Side-chain substitutions in a minibinder against endoribonuclease YbeY

The binder covers a surface of bacterial YbeY made of several strands, an adjacent helix and nearby loops. Aromatic and aliphatic side chains lie exposed there among many acidic ones. The structures and binding outcomes described here are all computed predictions, not measurements.

Target sequence: MKTDSSILQLFNESDEKVPLSRSKAESILKIISDKEGVSFSLVELVFVSEQEIVRINKEHLNRYYVTDIISFRYDDEPGSKGNDEIEGTLFCCAPRIIEQSAEFKEPVEREFQRIFIHGLLHLIGYEDSSDKEKEAMTELENKYLALAEANK

Starting binder, 79 residues: MPEEEKFLRYVLNNADNISGVEELMEELKKHSKHFPGYFTHRLSDIFEELKNTDDPEKRKKLIRRLKRAIKLYMKLWLQ

Predicted starting complex, target first:
């Protein structure tokens, strides 16, 4: 294989302990890649603080609130198509995800996995702007969480 | 202008004719404490690949990735 570097690059730039292992994240990435029929060449998964996510949200999206995840997909030249060699960066707010897990009464590990899955689906091209899109996104998240749990 | 910002602007301005990659890697190391770890890692990887290839098409792709990485960083972390 020509590429020796990992497709998944995982960084914790937050002050929180992140309960998502490299091996679990790689398993999720493979499952989604196979089931969606896509190929990733780079996925940067960067966990950040609340202050950092607000700054990113303000500077890029002109939004001034804490969010759980912001995704950036890098497009290549015209003629590069969206299902091959997908590249993106996912900025995930670790303290917000921990807070969400408590709000939803979900295991913290599962909420981190859900947010990562959510980010990958966005990189592929799924949206969640409308109520119907949000429902479809939730169904896909639940599907991929179940598959990841079965493929221990 | 902070020295690490001058470095990024230098790299961006000279990306199409990039040379002296080993010196750039040394300069990146000097500034690494001022950058988020993911950014330092990404630049280091791109520089390492540039050092190890003579393929013009691969070099063009790496230079495009370098410019995109620096431009996004500047947008998000610098003004």
């Amino acid at each position: 294989m020509k590429t020796d570097s990992s497709i998944l690059q995982l960084f914790n730039e937050s002050d929180e302990k992140v309960p998502l292992s490299r091996s679990k994240a790689e398993s999720i990435l493979k499952i989604i890649s196979d089931k969606e029929g896509v190929s990733f060449s780079l996925v940067e998964l960067v966990f950040v603080s609340e202050q950092e996510i607000v700054r990113i949200n303000k500077e890029h999206l002109n939004r001034y609130y804490v969010t759980d995840i912001i995704s950036f997909r890098y497009d290549d030249e015209p003629g590069s198509k969206g299902n091959d060699e997908i590249e993106g960066t996912l900025f995930c707010c670790a303290p917000r995800i921990i807070e969400q897990s408590a709000e939803f009464k979900e295991p913290v590990e599962r909420e981190f996995q859900r947010i990562f899955i959510h980010g990958l689906l966005h990189l592929i091209g799924y949206e969640d702007s409308s109520d119907k899109e949000k429902e479809a996104m939730t169904e896909l998240e639940n599907k991929y969480l179940a598959l990841a749990e079965a493929n221990k | 202008m902070p020295e690490e910002e001058k470095f990024l602007r230098y790299v961006l301005n000279n990306a199409d004719n990039i040379s002296g990659v080993e010196e750039l890697m040394e300069e990146l190391k000097k500034h690494s404490k001022h950058f988020p770890g993911y950014f330092t890692h990404r630049l280091s990887d791109i520089f390492e690949e540039l050092k190890n290839t003579d393929d013009p098409e691969k070099r063009k792709k790496l230079i495009r990735r370098l410019k995109r990485a620096i431009k996004l960083y500047m947008k998000l972390w610098l003004q």

The starting binder approaches with its third and fourth helices. From helix 3, Y38 and H41 rest on target F11, and R42 pairs with target E44. From helix 4, K61, R65 and R68 form salt bridges with target E85, E87 and D76, respectively, while L72, L76 and W77 cover a largely hydrophobic patch around target I56, F72 and F91. Substitutions always refer to the binder. Each variant is compared with its parent, the best design up to that point.

R64Q/R65I is predicted to bind worse than the starting design. In helix 4, binder R64 only grazes target E77, whereas R65 forms a salt bridge with target E87. The variant has no reliable docked structure. Removing positive charge opposite an acidic surface may contribute, but the two effects cannot be separated.

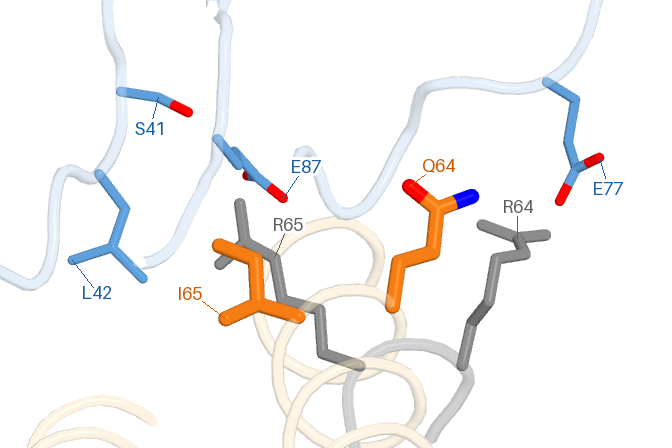
R64Q/R65I near target L42, E77 and E87, with old side chains gray, new ones orange and target residues blue. Here and below, any dashes link polar atoms that lie close in one sampled model; a bond that most other predictions lack is treated as absent in the text.

R64H leaves the predicted affinity about the same. The marginal contact with target E77 disappears and histidine finds no lasting partner, suggesting that the arginine contributes little in this background. The parent is retained.

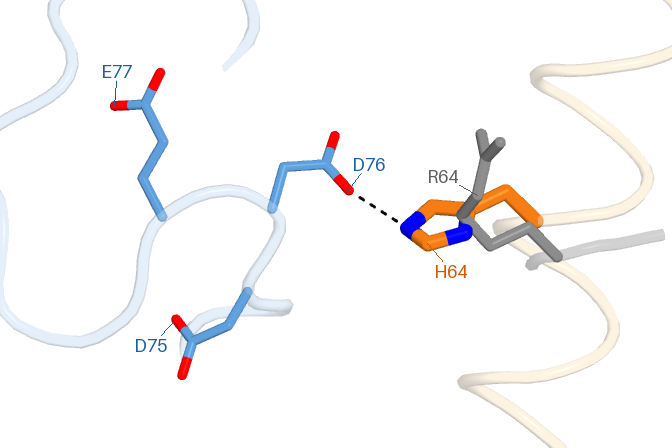
R64H beside target D75, D76 and E77.

Y38V/L76Y is expected to reduce affinity. Binder Y38 lies against target F11, V46 and F91, and L76 against target I56, F72 and F91. No dependable pose emerges for the variant. Valine may underfill the first site, or tyrosine may crowd the second.

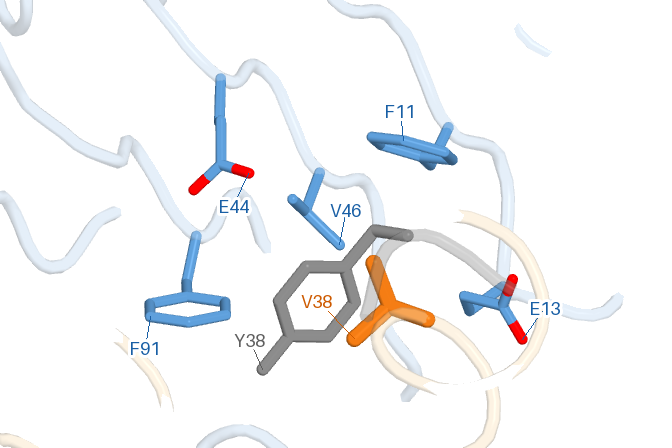
Y38V with target F11, E13, V46 and F91.

R65Q is expected to be a stronger binder and becomes the parent. The salt bridge to target E87 gives way to a hydrogen bond from the neutral amide. In this new parent, binder R64 pairs with E87, so the shorter glutamine may leave room for its neighbor to supply the charge.

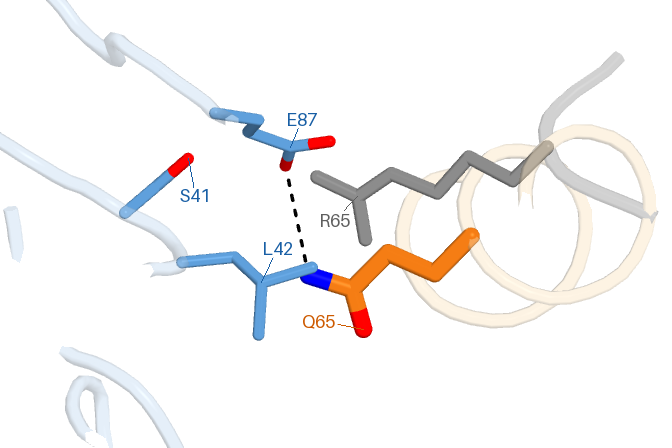
R65Q with target S41, L42 and E87.

The R42N/Q65M variant is predicted to bind far worse. Binder R42 in helix 3 packs against target L42 and pairs with target E44, while Q65 hydrogen-bonds to target E87. Asparagine is short and uncharged, and methionine cannot donate that bond. Either loss could matter, but the modelled pose is too uncertain to tell.

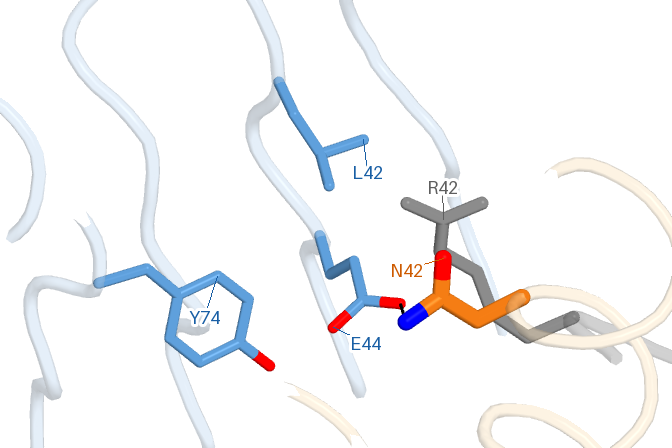
R42N with target L42, E44 and Y74.

K61L/R64Q is also expected to be a much weaker binder. In the parent, K61 merely brushes target S41, but R64 holds the salt bridge to target E87. The variant cannot be placed with confidence, plausibly because helix 4 loses positive charge facing the acidic surface.

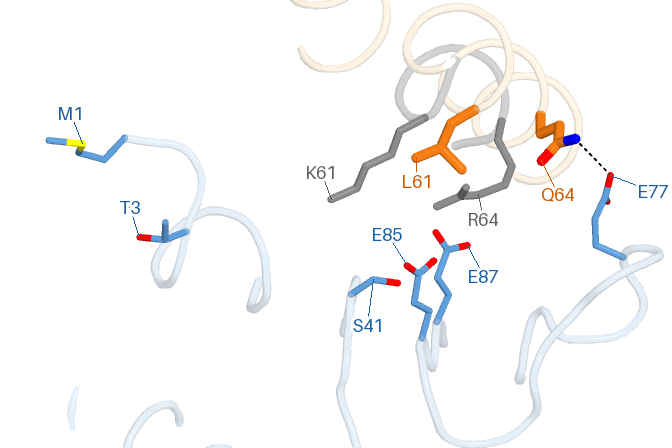
K61L/R64Q among target S41, E77, E85 and E87.

With E49M/Q65R, binding is predicted to be worse. The restored arginine pairs with target E87 and hydrogen-bonds to the backbone of target S41. However, methionine in helix 3 drops the contact that E49 makes with target S5, and binder G37 loses its backbone hydrogen bond to target E13. The result agrees with the earlier preference for Q65, though E49M may share responsibility.

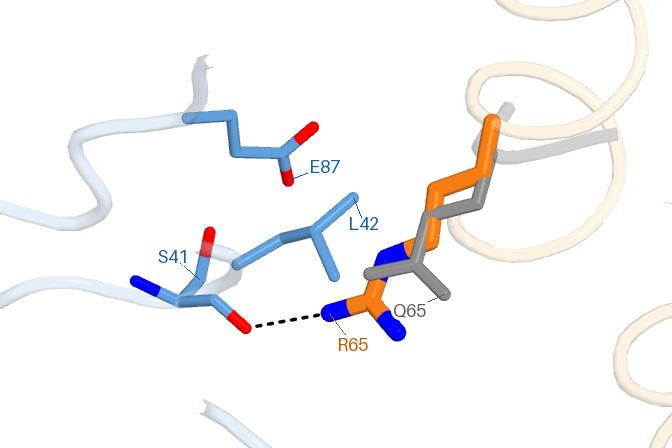
Q65R with target S41, L42 and E87.

P36L/L72Y is expected to reduce affinity. In the binder loop before helix 3, leucine makes only glancing contacts, as proline does. In helix 4, tyrosine keeps the contact of L72 with target Y74 but gives up target F72. Binder W77 gains packing on target I56, yet R64, K75 and L76 lose polar links to target E87, H60 and R55, respectively. The larger ring may displace the helix.

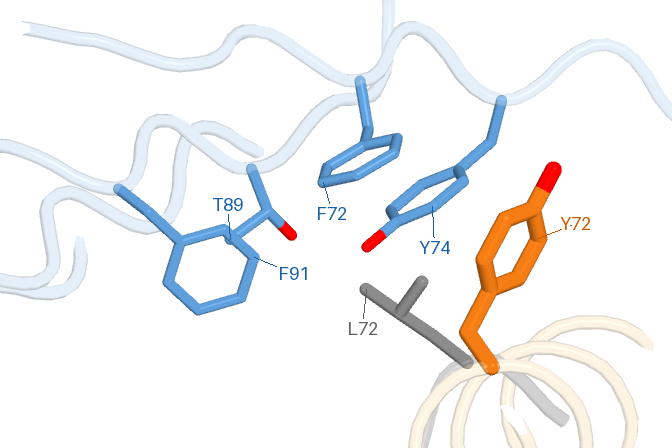
L72Y with target F72, Y74, T89 and F91.

Q65F alone is predicted to bind far worse, and no credible pose remains. Phenylalanine cannot replace the hydrogen bond to target E87, and a bulky nonpolar ring probably fits poorly beside that carboxylate.

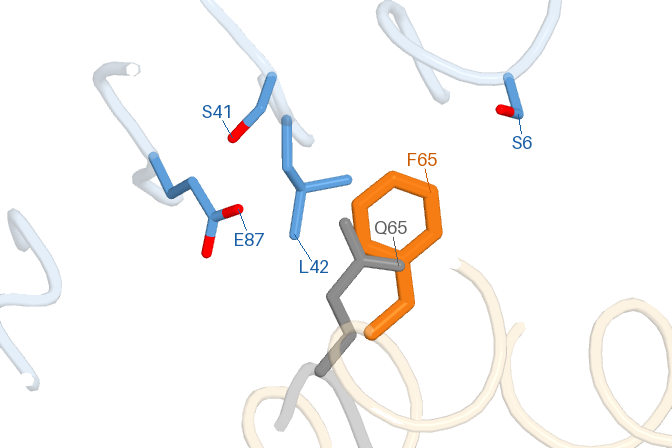
Q65F with target S41, L42 and E87.

For R68A/L76M, the prediction is a weaker binder. Alanine still touches target Y74 but forfeits the salt bridges of R68 to target D76 and E87. Methionine keeps target I56 and F72 while losing target F91 and the backbone hydrogen bond to target R55. Binder K75 also releases target H60, and W77 leaves F91. Both charge pairing and packing suffer, so neither substitution can be singled out.

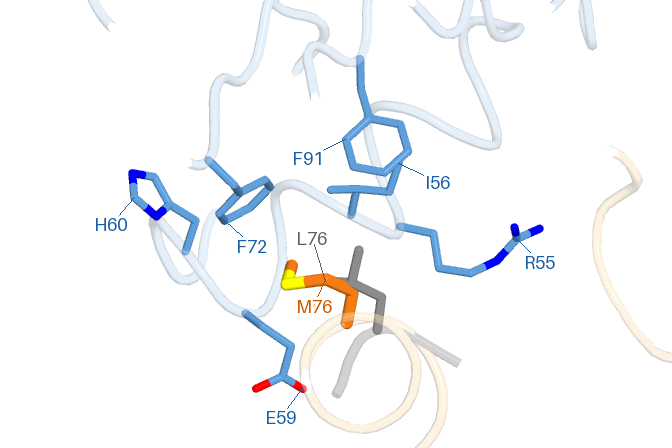
L76M with target R55, I56, F72 and F91.

K61T/L72F is predicted to bind worse. Threonine loses the faint contact of K61 with target S41. Phenylalanine extends the packing at position 72 from target F72 and Y74 to T89 and F91, and binder W77 gains target I56. However, binder Q65, K75 and L76 lose their hydrogen bonds to the target. As with tyrosine, an aromatic ring here may disturb the seating of helix 4.

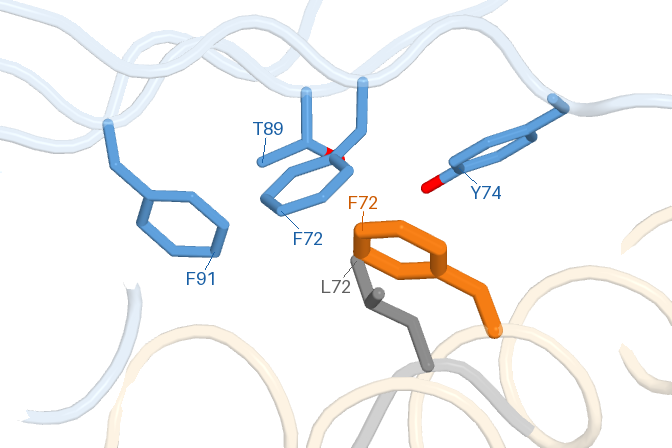
L72F with target F72, Y74, T89 and F91.

Y38W/K58F is expected to enhance affinity, and both substitutions are carried forward. Tryptophan preserves the tyrosine's packing on target F11, E13, V46 and F91 and its backbone hydrogen bond to E13, and also reaches target E44. In helix 4, where K58 has no stable partner, phenylalanine settles on target T3 and S5. Binder R64 also comes to lie against target E77. Either ring could help by burying more surface.

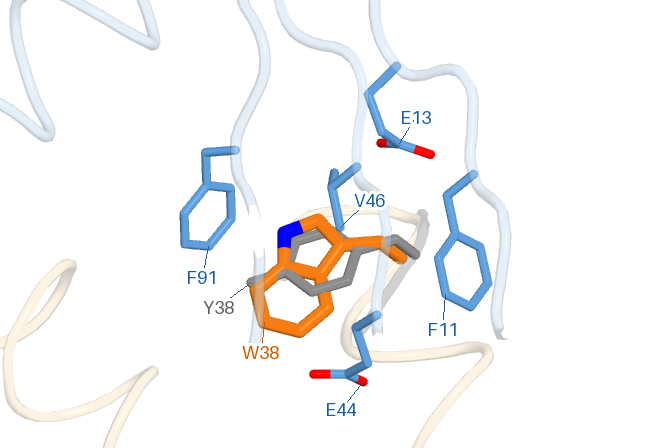
Y38W with target F11, E13, E44, V46 and F91.

R64K is expected to be a much weaker binder, despite conserving the charge. Arginine packs against target E77 and pairs with target E87, whereas lysine pairs with E77 instead. Binder Q79 also loses its hydrogen bond to target E59. The reach and broad guanidinium group of arginine seem to matter now that it engages E87, which it does not in the background that tolerates histidine.

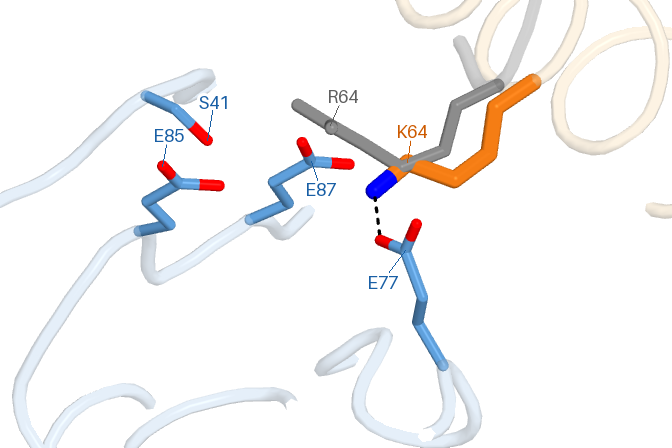
R64K with target E77, E85 and E87.

H41Y is predicted to bind worse. Both rings pack against target F11 from helix 3, and the only contact lost is between binder F58 and target T3. The contacts offer little explanation.

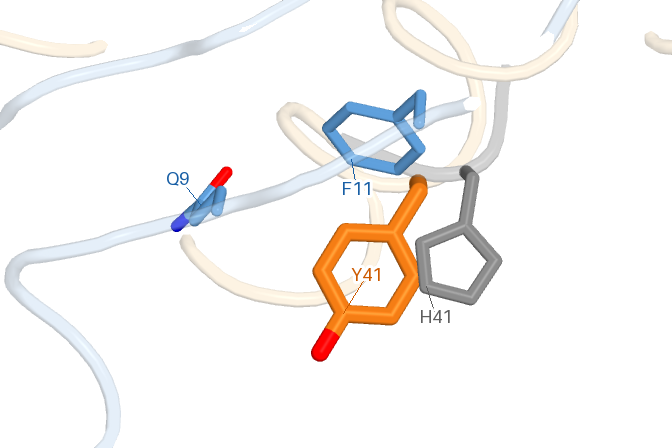
H41Y with target Q9 and F11.

A large reduction in affinity is expected for K61Y/R64K. Tyrosine replaces a lysine that only skims target S41, and the arginine engaging target E77 and E87 is again removed. The pose is unreliable. R64K alone is already strongly unfavorable, so little can be concluded about K61Y.

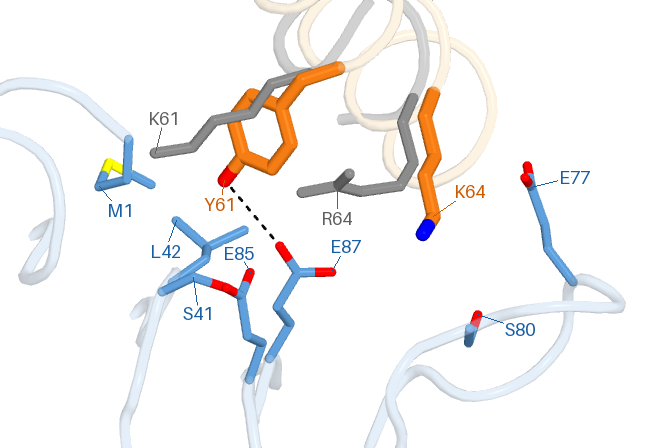
K61Y/R64K among target S41, E77, E85 and E87.

P36R/T40V is predicted to bind better and becomes the parent. Where proline scarcely reaches target E13, arginine forms a salt bridge with E52 on the target helix, although it also approaches the like charge of target R55. Neither threonine nor valine at position 40 in helix 3 has a steady partner. Binder R42 adds packing on target F11, and W77 on target E52 and I56. The salt bridge is a plausible cause, but an indirect effect of valine is possible.

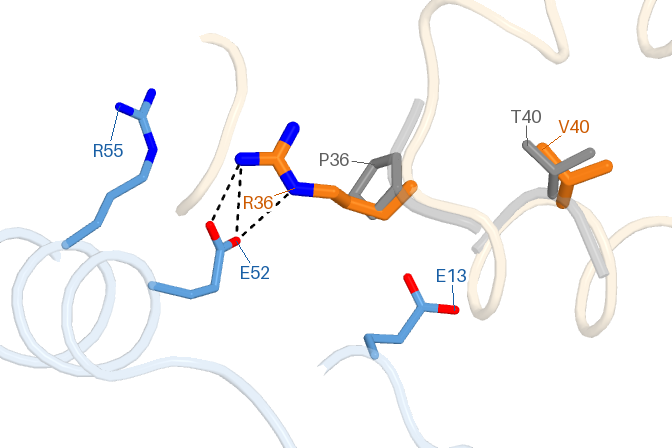
P36R/T40V with target E13, E52 and R55.

M25K/A69R is expected to enhance affinity and is likewise adopted. Position 25 in helix 2 makes no lasting target contact with either residue. In helix 4, arginine replaces an unengaged alanine, packs against target Y74 and bridges target E44 and E87. The surrounding network rearranges: binder K61 pairs with target E85 and R68 packs against E87, while R64 loses its bridges to both and Q65 its hydrogen bond. R69 probably drives the gain by reaching into the acidic cluster, although it is not tested alone.

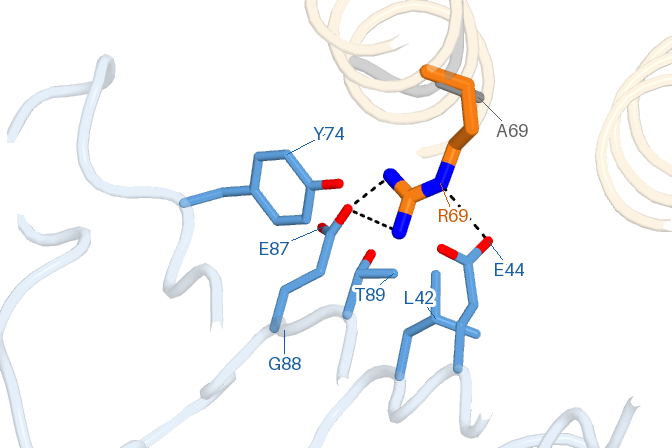
A69R with target E44, Y74 and E87.

K33P/E49Q is predicted to bind far worse, with no trustworthy pose. Binder K33 has no steady target contact and E49 only grazes target K2, so direct contacts do not account for the result. Proline may distort helix 2 and misplace the binding segment that follows.

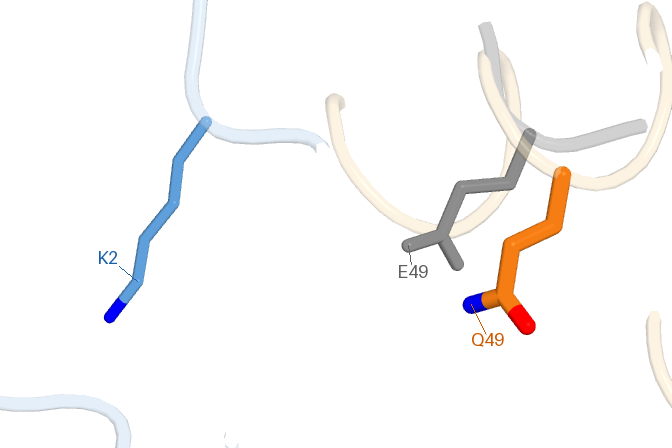
E49Q beside target K2.

S44A/Q65S is expected to be a much weaker binder. Position 44 in helix 3 has no stable partner before or after. Serine at 65 exchanges the glutamine's packing on target L42 for a hydrogen bond to target E87, and binder W38, H41 and R68 also gain hydrogen bonds. However, binder R42 loses its packing on target Q9 and F11 and its salt bridge to target E44. The new bonds apparently cannot offset these losses, and the parent stands.

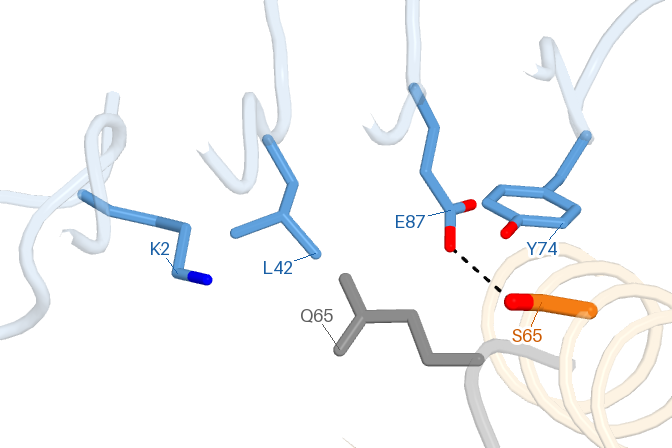
Q65S with target K2, L42, Y74 and E87.

The best design overall carries M25K/P36R/Y38W/T40V/K58F/R65Q/A69R. It has a confidently modelled interface and is predicted to bind far better than the starting design.

Final binder: MPEEEKFLRYVLNNADNISGVEELKEELKKHSKHFRGWFVHRLSDIFEELKNTDDPEFRKKLIRQLKRRIKLYMKLWLQ

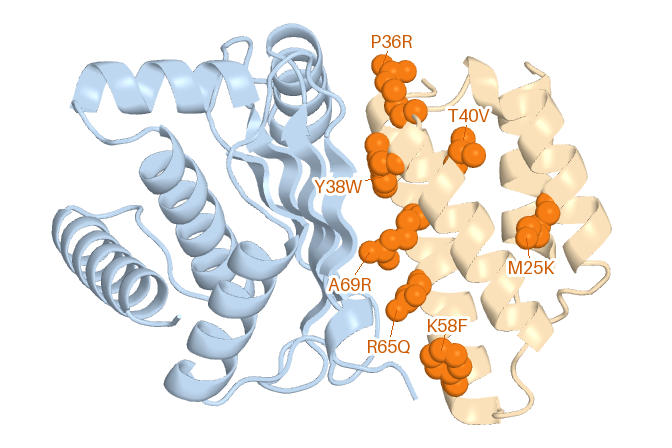
The final complex, with the target pale blue, the binder pale orange and side chains that differ from the start shown as orange spheres.

The predictions favor a binder that covers the hydrophobic surface of YbeY and meets the surrounding carboxylates with long basic side chains. Packing comes from a large aromatic residue at binder position 38, over target F11, V46 and F91, with histidine preferred to tyrosine at 41. Binder L72, L76 and W77 cover the patch around target I56, F72 and F91. Arginines at binder positions 36, 42, 68 and 69 pair with target E52, E44, D76 and E87, and binder K61 with target E85. Arginine is strongly preferred to lysine at 64, and glutamine is the most favorable residue tried at 65.

The predictions disfavor nonpolar residues at binder position 65, aromatic rings at 72, shortening 38, 42 or 68, replacing L76, and proline in helix 2, although most of this evidence comes from paired substitutions. An added contact is not favored in itself, since several variants that gain one lose established contacts elsewhere and are predicted to bind worse.